# Mutating a minibinder against ATP synthase subunit delta

The target was ATP synthase subunit delta from an Armatimonadota bacterium, possibly one domain of it. The site comprised two helical stretches and nearby loops, with leucines lying among charged side chains.

Target sequence: MDPQAAVRYARALLAAAQSSNSVTEAADDLEAIKVILDNRPELRKLLESPRVSRDRKRELIDKLFADRARPVTLKLLRLLVEKRREAELPLVHREFVRLKEESENKLRVHITSAVELKREELDALITKLSSQTGKTILPEVSVDASLIGGIAVRFGDSVIDGSISGALRRLRERLVIEVLKQA

Starting 64-residue binder: MTAAALVAFIESLDRQARSSGSSWLRKIIEVLIDIAPDFPDLTPSLRRRLKRLRRRIRRRARRR

In silico complex, binder last:
Amino acid sequence: MDPQAAVRYARALLAAAQSSNSVTEAADDLEAIKVILDNRPELRKLLESPRVSRDRKRELIDKLFADRARPVTLKLLRLLVEKRREAELPLVHREFVRLKEESENKLRVHITSAVELKREELDALITKLSSQTGKTILPEVSVDASLIGGIAVRFGDSVIDGSISGALRRLRERLVIEVLKQA
Amino acid sequence: MTAAALVAFIESLDRQARSSGSSWLRKIIEVLIDIAPDFPDLTPSLRRRLKRLRRRIRRRARRR
């Protein structure tokens, strides 16, 4: 699989969808296509099969998706068939979503915590991340009880590892100050 | 994928199409039947199963 080719196809789709004001719809189309092919893997196998002629693959795409997908999305699918790159569709989809979010000044952030975060804690973290990055944060939150020390935040290639220990250290400092004031 | 697996898949789609009334599935079945001859392991028995299926689908479509 050629990641650079998938980025080029994703950029072309984004540009075409922007030009026709259908970016959201194209993203929805790609997700719906993924669900159909995941639920019926025989169809994916046929689309990827060298035994099936390009004309038959185009006909199958049209019957599967013409009433369900925008013209820009269908053009992408037909182009992949023409270039014999049908197997790259999942990567093209992932790259399209990444590029769309980037164009919208959004940042997808994976937040893993040892215990479920309170809404106030999540909101504060999102606000801090947004302030630090200048982007709208799209949080994906999960709990991993094996995580020692509280919170891991991951986006792109970056990891920020926050800990309960740091928060407890700040709390301990406040308690020491209060004790000294009483003395 | 084998021709037998493809024929079984087509037949499963037909069962779904009959129970749901889906015209979308029926259109897909027609294309898949046209694809089947590209499979070198398509036996005469499998071919006869597809021929009967296509006749049933087209008969149901004409009732509109």

Structures and changes in binding were all predicted, and none was measured.

The binder's first helix faced target Arg40, Glu42, Leu43 and Leu46, while its second ran along target Val52, Arg56, Glu59, Leu60, Lys63 and Leu64. Each trial mutated the incumbent, the best binder so far, and was compared with it.

## Trial 1: p.Glu30Ser, p.Asp34Gly

Predicted binding was improved. Binder Asp34 had sat near the like charge of target Glu59, whereas Gly34 made a backbone hydrogen bond to target Arg56. Binder position 30 had no lasting contact either way, and binder Lys27 gained a salt bridge to target Asp67. Relief of repulsion was a plausible cause, though neither mutation was tested alone. This variant became the incumbent.

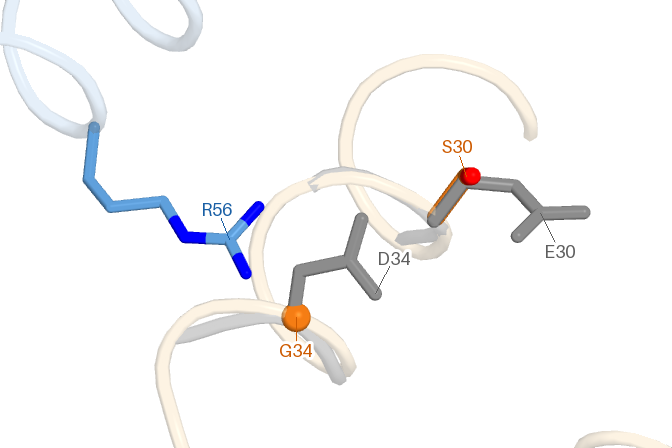
Binder p.Asp34Gly and p.Glu30Ser are shown with target Arg56, with old side chains gray, new ones orange and target residues blue. Each close-up shows one of several predicted models, with close polar atoms joined by dashes; the description keeps to bonds found in a majority of the models.

## Trial 2: p.Phe9Trp, p.Lys27Glu

The calculation strongly disfavored this pair. Binder Trp9 kept phenylalanine's contacts with target Glu42 and Leu43 and added Leu46. Binder position 27 switched its salt bridge from target Asp67 to Lys63, while binder Trp24 lost target Ile36. These contacts did not readily explain so large a setback.

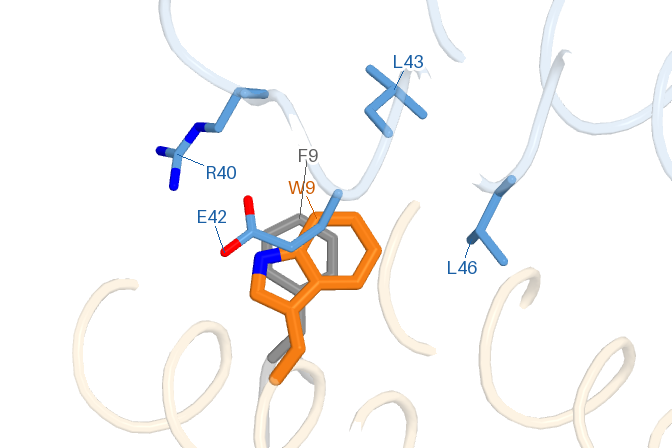
Binder p.Phe9Trp is shown with target Arg40, Glu42, Leu43 and Leu46.

## Trial 3: p.Met1Asn, p.Leu32Ile

A large loss of affinity was predicted, and the binder could not be placed reliably. Binder Met1 had lain against target Glu42 and Leu46, with a backbone hydrogen bond to Arg51, and binder Leu32 against target Leu60. Shorter, polar asparagine or β-branched isoleucine may have fitted these surfaces poorly.

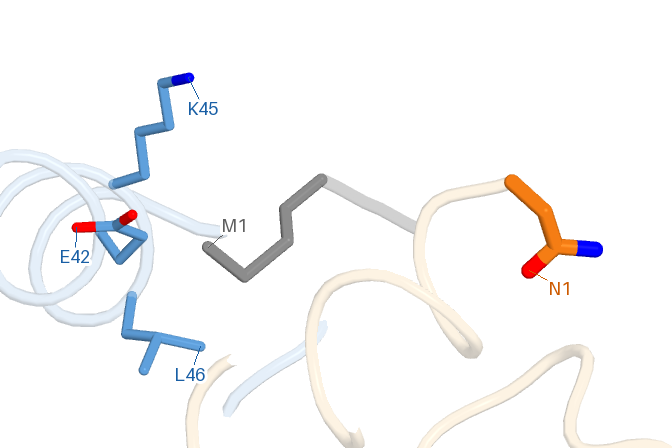
Binder p.Met1Asn is overlaid on the earlier pose beside target Glu42, Lys45 and Leu46.

## Trial 4: p.Leu13Phe, p.Pro40Gly

This variant was predicted to bind much more weakly. Binder Phe13 rested against target Arg40, which leucine had only grazed, but binder Gly40 lost proline's faint contact with target Arg51, and binder Leu32 left target Leu60. Glycine may have loosened the loop following the binder's second helix.

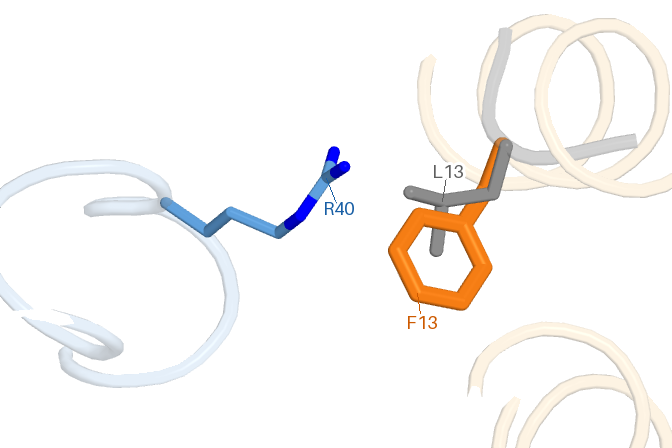
Binder p.Leu13Phe is shown with target Arg40.

## Trial 5: p.Val31Thr, p.Phe39Ser

Predicted binding was sharply reduced, with no dependable arrangement of the complex. Binder Val31 had nestled among target Glu59, Leu60 and Lys63, and binder Phe39 against target Leu46 and Arg51. Both mutations put hydroxyl groups where nonpolar surface had been, a likely cost.

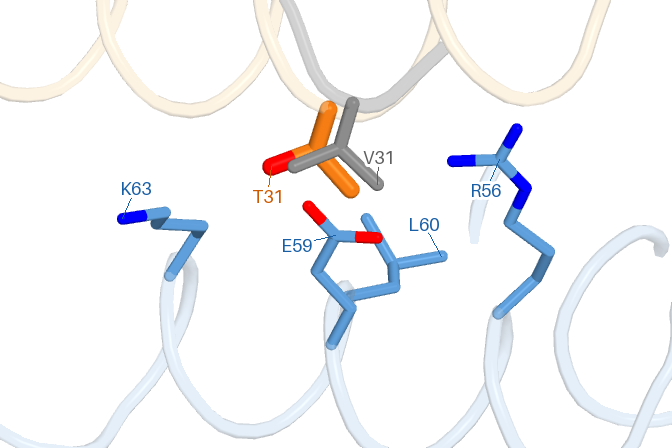
Binder p.Val31Thr is overlaid on the earlier pose beside target Arg56, Glu59, Leu60 and Lys63.

## Trial 6: p.Leu6Glu, p.Phe9Tyr, p.Lys27Leu, p.Asp41Asn

These mutations were expected to reduce affinity greatly, and the pose was uncertain. Binder Leu6 and Phe9, which had covered target Leu46 and Leu43 respectively, became more polar. Binder Lys27 and Asp41 lost the charges that had paired with target Asp67 and Arg51. No single cause could be separated out.

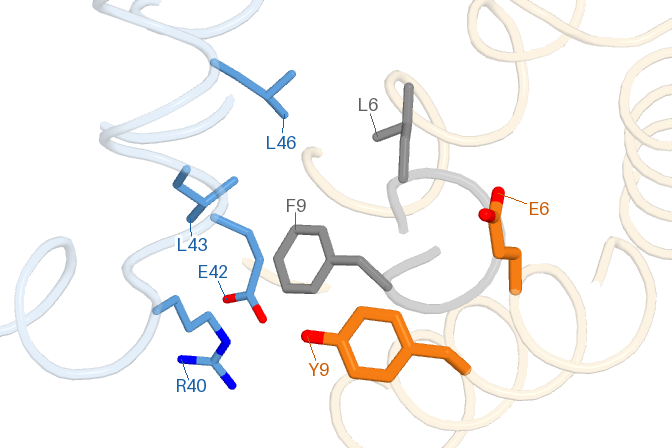
Binder p.Phe9Tyr and p.Leu6Glu are overlaid on the earlier pose beside target Arg40, Glu42, Leu43 and Leu46.

## Trial 7: p.Ile28Val, p.Phe39Gln

The result was a large predicted loss. Binder Val28 still met target Leu64, as isoleucine had. Binder Gln39, however, lost the ring's contact with target Leu46 and only brushed Arg51, suggesting that this patch needed nonpolar cover. Binder Leu32 also slipped off target Leu60.

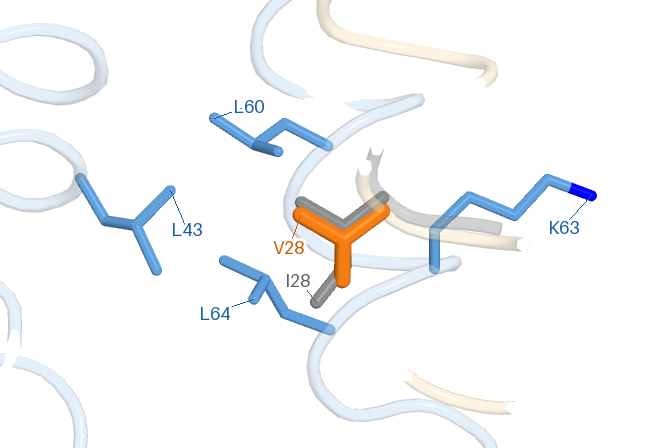
Binder p.Ile28Val is shown with target Leu43, Leu60, Lys63 and Leu64.

## Trial 8: p.Lys27Gly, p.Ile28Val

Predicted binding was essentially unchanged, and the incumbent stayed. Binder Gly27 gave up the salt bridge to target Asp67, while binder Val28 kept target Leu64 and added Lys63. The bridge thus seemed dispensable, and tolerance of valine here pointed to p.Phe39Gln as the likelier liability in trial 7.

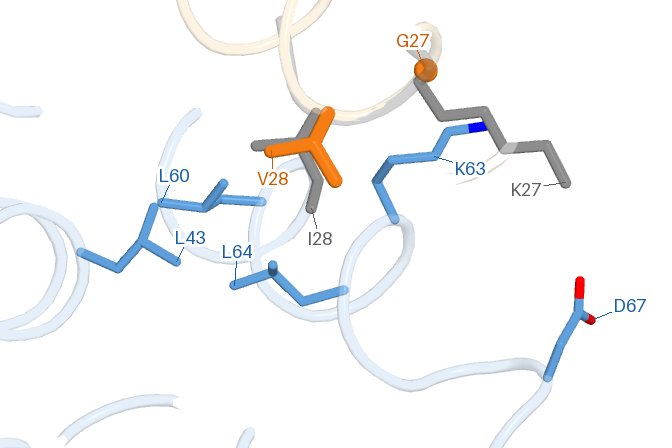
Binder p.Ile28Val and p.Lys27Gly are shown with target Leu43, Leu60, Lys63, Leu64 and Asp67.

## Trial 9: p.Met1Arg, p.Trp24Asn, p.Gly34Asn, p.Phe39Met

The calculation heavily disfavored this set and found no convincing placement. Binder Trp24 had spanned target Ile36, Leu64 and Arg68, a reach asparagine could hardly match. Binder Met1 and Phe39, both against target Leu46, and Gly34, bonded to target Arg56, changed too, so the blame could not be assigned.

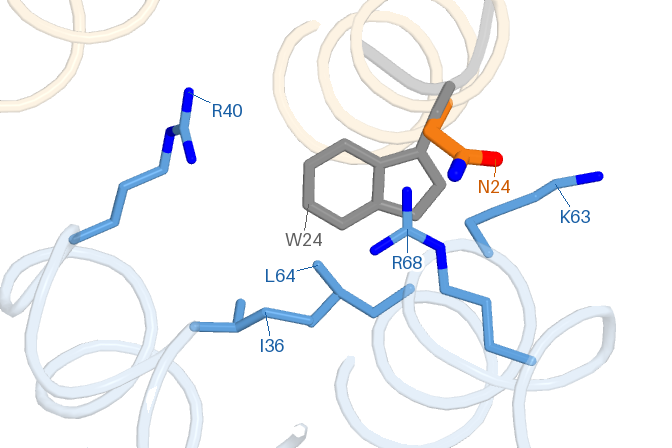
Binder p.Trp24Asn is overlaid on the earlier pose beside target Ile36, Arg40, Lys63, Leu64 and Arg68.

## Trial 10: p.Leu13Ile, p.Val31Glu, p.Leu32Ile, p.Phe39Trp

Much weaker binding was predicted, without a trustworthy pose. Glutamate at binder position 31 would have brought a like charge toward target Glu59, and tryptophan at 39 might have crowded target Leu46 and Arg51. The two isoleucines added β-branching to the binder's helices near target Arg40 and Leu60.

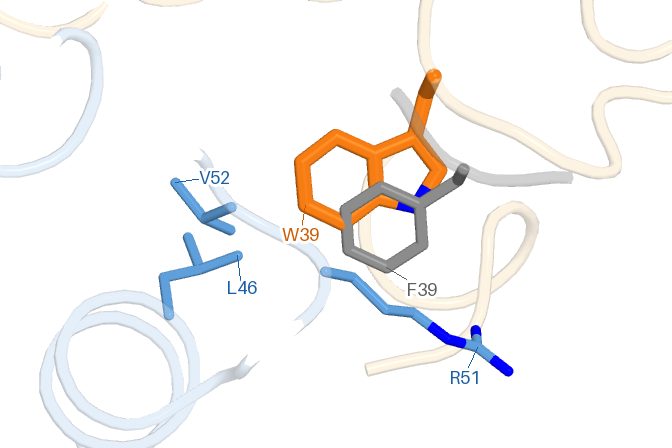
Binder p.Phe39Trp is overlaid on the earlier pose beside target Leu46, Arg51 and Val52.

## Trial 11: p.Gln16Thr, p.Ile28Leu, p.Ile35Asn, p.Asp41Asn

Predicted affinity fell steeply, and the binder's position was unresolved. Binder Ile35 had fitted against target Val52 and Arg56, where polar asparagine probably suited less well. Binder Gln16's hydrogen bond to target Arg40 and binder Asp41's salt bridge to target Arg51 were also at stake. Binder position 28, by target Leu64, stayed hydrophobic.

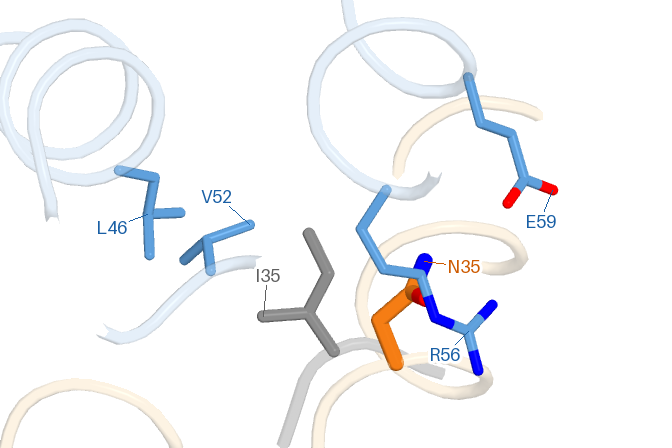
Binder p.Ile35Asn is overlaid on the earlier pose beside target Leu46, Val52, Arg56 and Glu59.

## Trial 12: p.Leu13Met, p.Lys27Arg

The calculation showed no clear preference, so the incumbent was retained. Binder Met13 skimmed target Arg40 as leucine had, and binder Arg27 preserved the salt bridge to target Asp67. Similar chemistry apparently did similar work at both positions.

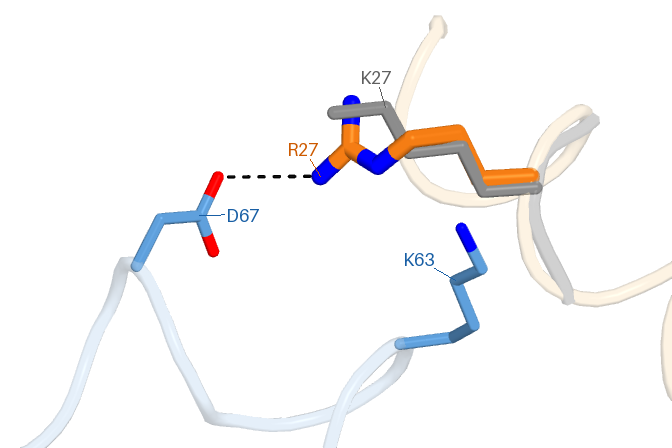
Binder p.Lys27Arg is shown with target Lys63 and Asp67.

## Trial 13: p.Met1Glu, p.Phe9Arg, p.Asp38Gln, p.Phe39Trp

This combination was predicted to bind far more weakly and gave no credible docking. Charges replaced binder Met1 and Phe9, which had covered target Leu46 and Leu43, probably at a desolvation cost. Binder position 38 also lost its negative charge near target Arg51 and Arg56, and the ring at 39 grew.

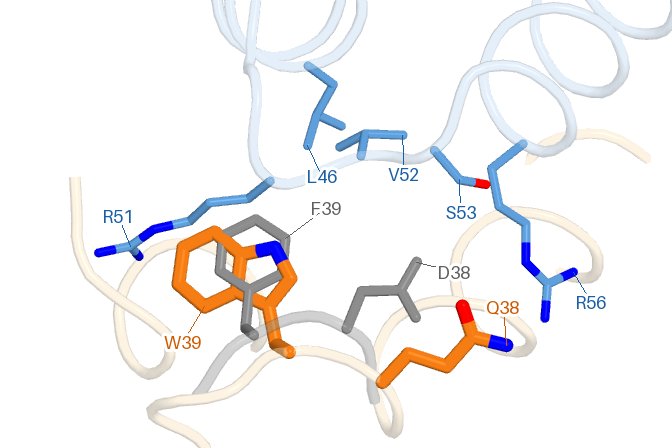
Binder p.Phe39Trp and p.Asp38Gln are overlaid on the earlier pose beside target Leu46, Arg51, Val52, Ser53 and Arg56.

## Trial 14: p.Gln16Glu, p.Ser19Ala, p.Lys27Gly, p.Ile28Leu

This variant was predicted to bind more tightly and became the incumbent. Binder Glu16 turned a hydrogen bond with target Arg40 into a salt bridge, and binder Leu28 reached target Lys63 as well as Leu64. Binder Gly27 dropped the bridge to target Asp67. Binder Ala19, like serine, made no persistent contact, though alanine generally stabilizes helices.

Elsewhere, binder Asp38 gained a hydrogen bond to the backbone of target Ser53, binder Trp24 traded target Ile36 for Lys63, and binder Leu32 loosened from target Leu60. The new charge pair may have helped, but no mutation's contribution was isolated.

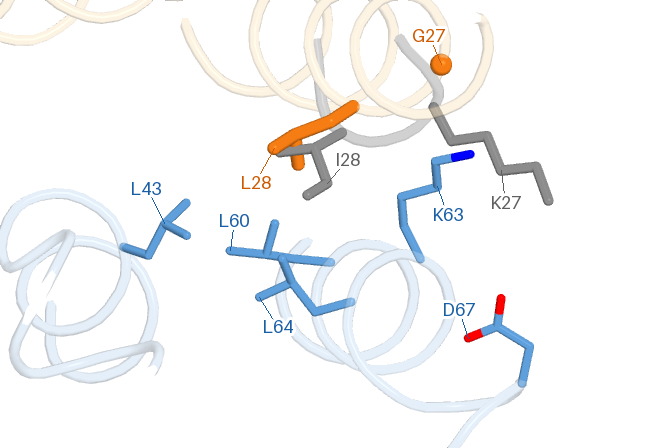
Binder p.Ile28Leu and p.Lys27Gly are shown with target Leu43, Leu60, Lys63, Leu64 and Asp67.

## Trial 15: p.Glu16Asp, p.Leu28Thr, p.Leu32Phe, p.Gly34Phe

A severe predicted loss followed, with no reliable model of the complex. Shorter binder Asp16 may have fallen short of target Arg40, and Thr28 offered less nonpolar surface to target Leu64. Rings at binder positions 32 and 34 could have crowded the interface near target Leu60 and Arg56.

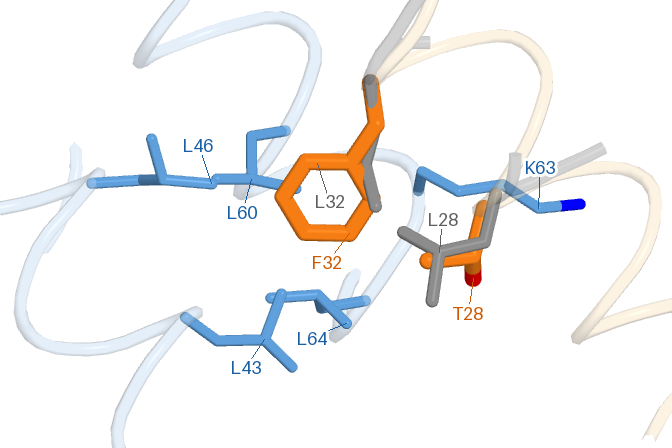
Binder p.Leu28Thr and p.Leu32Phe are overlaid on the earlier pose beside target Leu43, Leu46, Leu60, Lys63 and Leu64.

## Trial 16: p.Met1Leu, p.Leu13Gln, p.Val31His, p.Asp38Tyr

Affinity was expected to drop markedly, and the binding mode was left in doubt. Bulkier histidine and tyrosine may have disturbed binder Val31's fit against target Leu60 and binder Asp38's bond to target Ser53. Binder Met1, against target Leu46, and Leu13, near target Arg40, also changed, obscuring the cause.

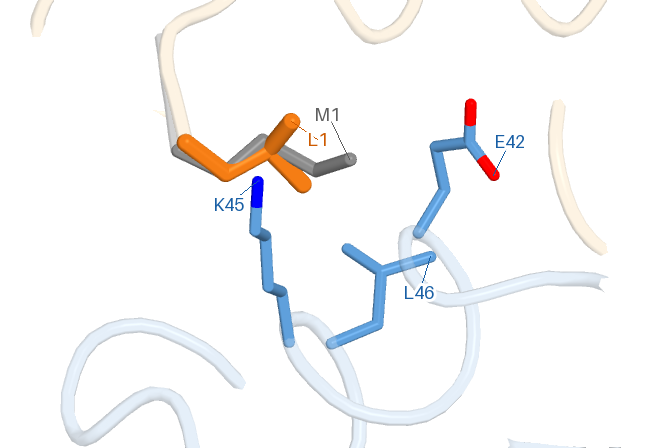
Binder p.Met1Leu is overlaid on the earlier pose beside target Glu42, Lys45 and Leu46.

## Trial 17: p.Leu6Ile, p.Phe39Gln

Predicted binding was reduced. Binder Ile6 kept leucine's contact with target Leu46, but binder Gln39 lost that residue and retained only glancing contact with target Arg51 and Val52. Binder Asp38 exchanged its bond to target Ser53 for a salt bridge to Arg56. As in trial 7, losing the ring was the likely cost.

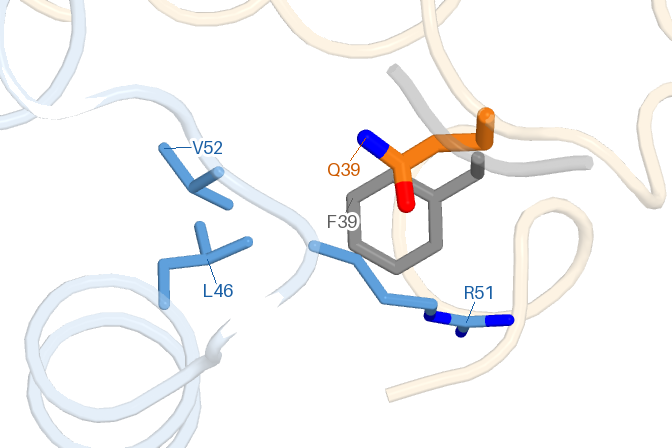
Binder p.Phe39Gln is shown with target Leu46, Arg51 and Val52.

## What the target wants from a binder

The best design came from trial 14, had a confidently modelled interface, and was predicted to bind more tightly than the start. It carried p.Gln16Glu, p.Ser19Ala, p.Lys27Gly, p.Ile28Leu, p.Glu30Ser and p.Asp34Gly.

Final sequence: MTAAALVAFIESLDREARASGSSWLRGLISVLIGIAPDFPDLTPSLRRRLKRLRRRIRRRARRR

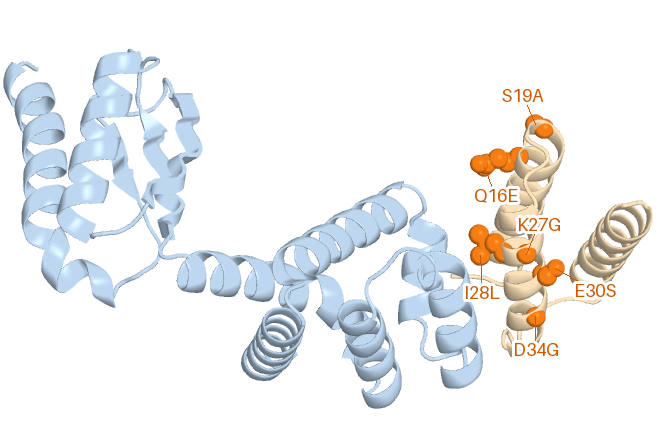
The final complex is shown with the target pale blue, the binder pale orange and side chains differing from the start as orange spheres.

The predictions favored nonpolar cover for target Leu43, Leu46 and Val52, supplied by binder Met1, Leu6, Phe9, Ile35 and Phe39. Every variant replacing Phe39 was disfavored, although each carried other mutations. Along target Leu60, Lys63 and Leu64, the favored design had a large ring at binder position 24 and aliphatic side chains at 28 and 31.

Around this core, the predictions favored acidic binder Glu16 and Asp41 opposite target Arg40 and Arg51, Asp38 by target Ser53, and Gly34 beside target Arg56. A positive charge at binder position 27 appeared optional. With the caution that mutations always came in groups, the calculations argued against acidic side chains near target Glu59, polar replacements in the hydrophobic core, and added bulk at binder positions 9 and 39.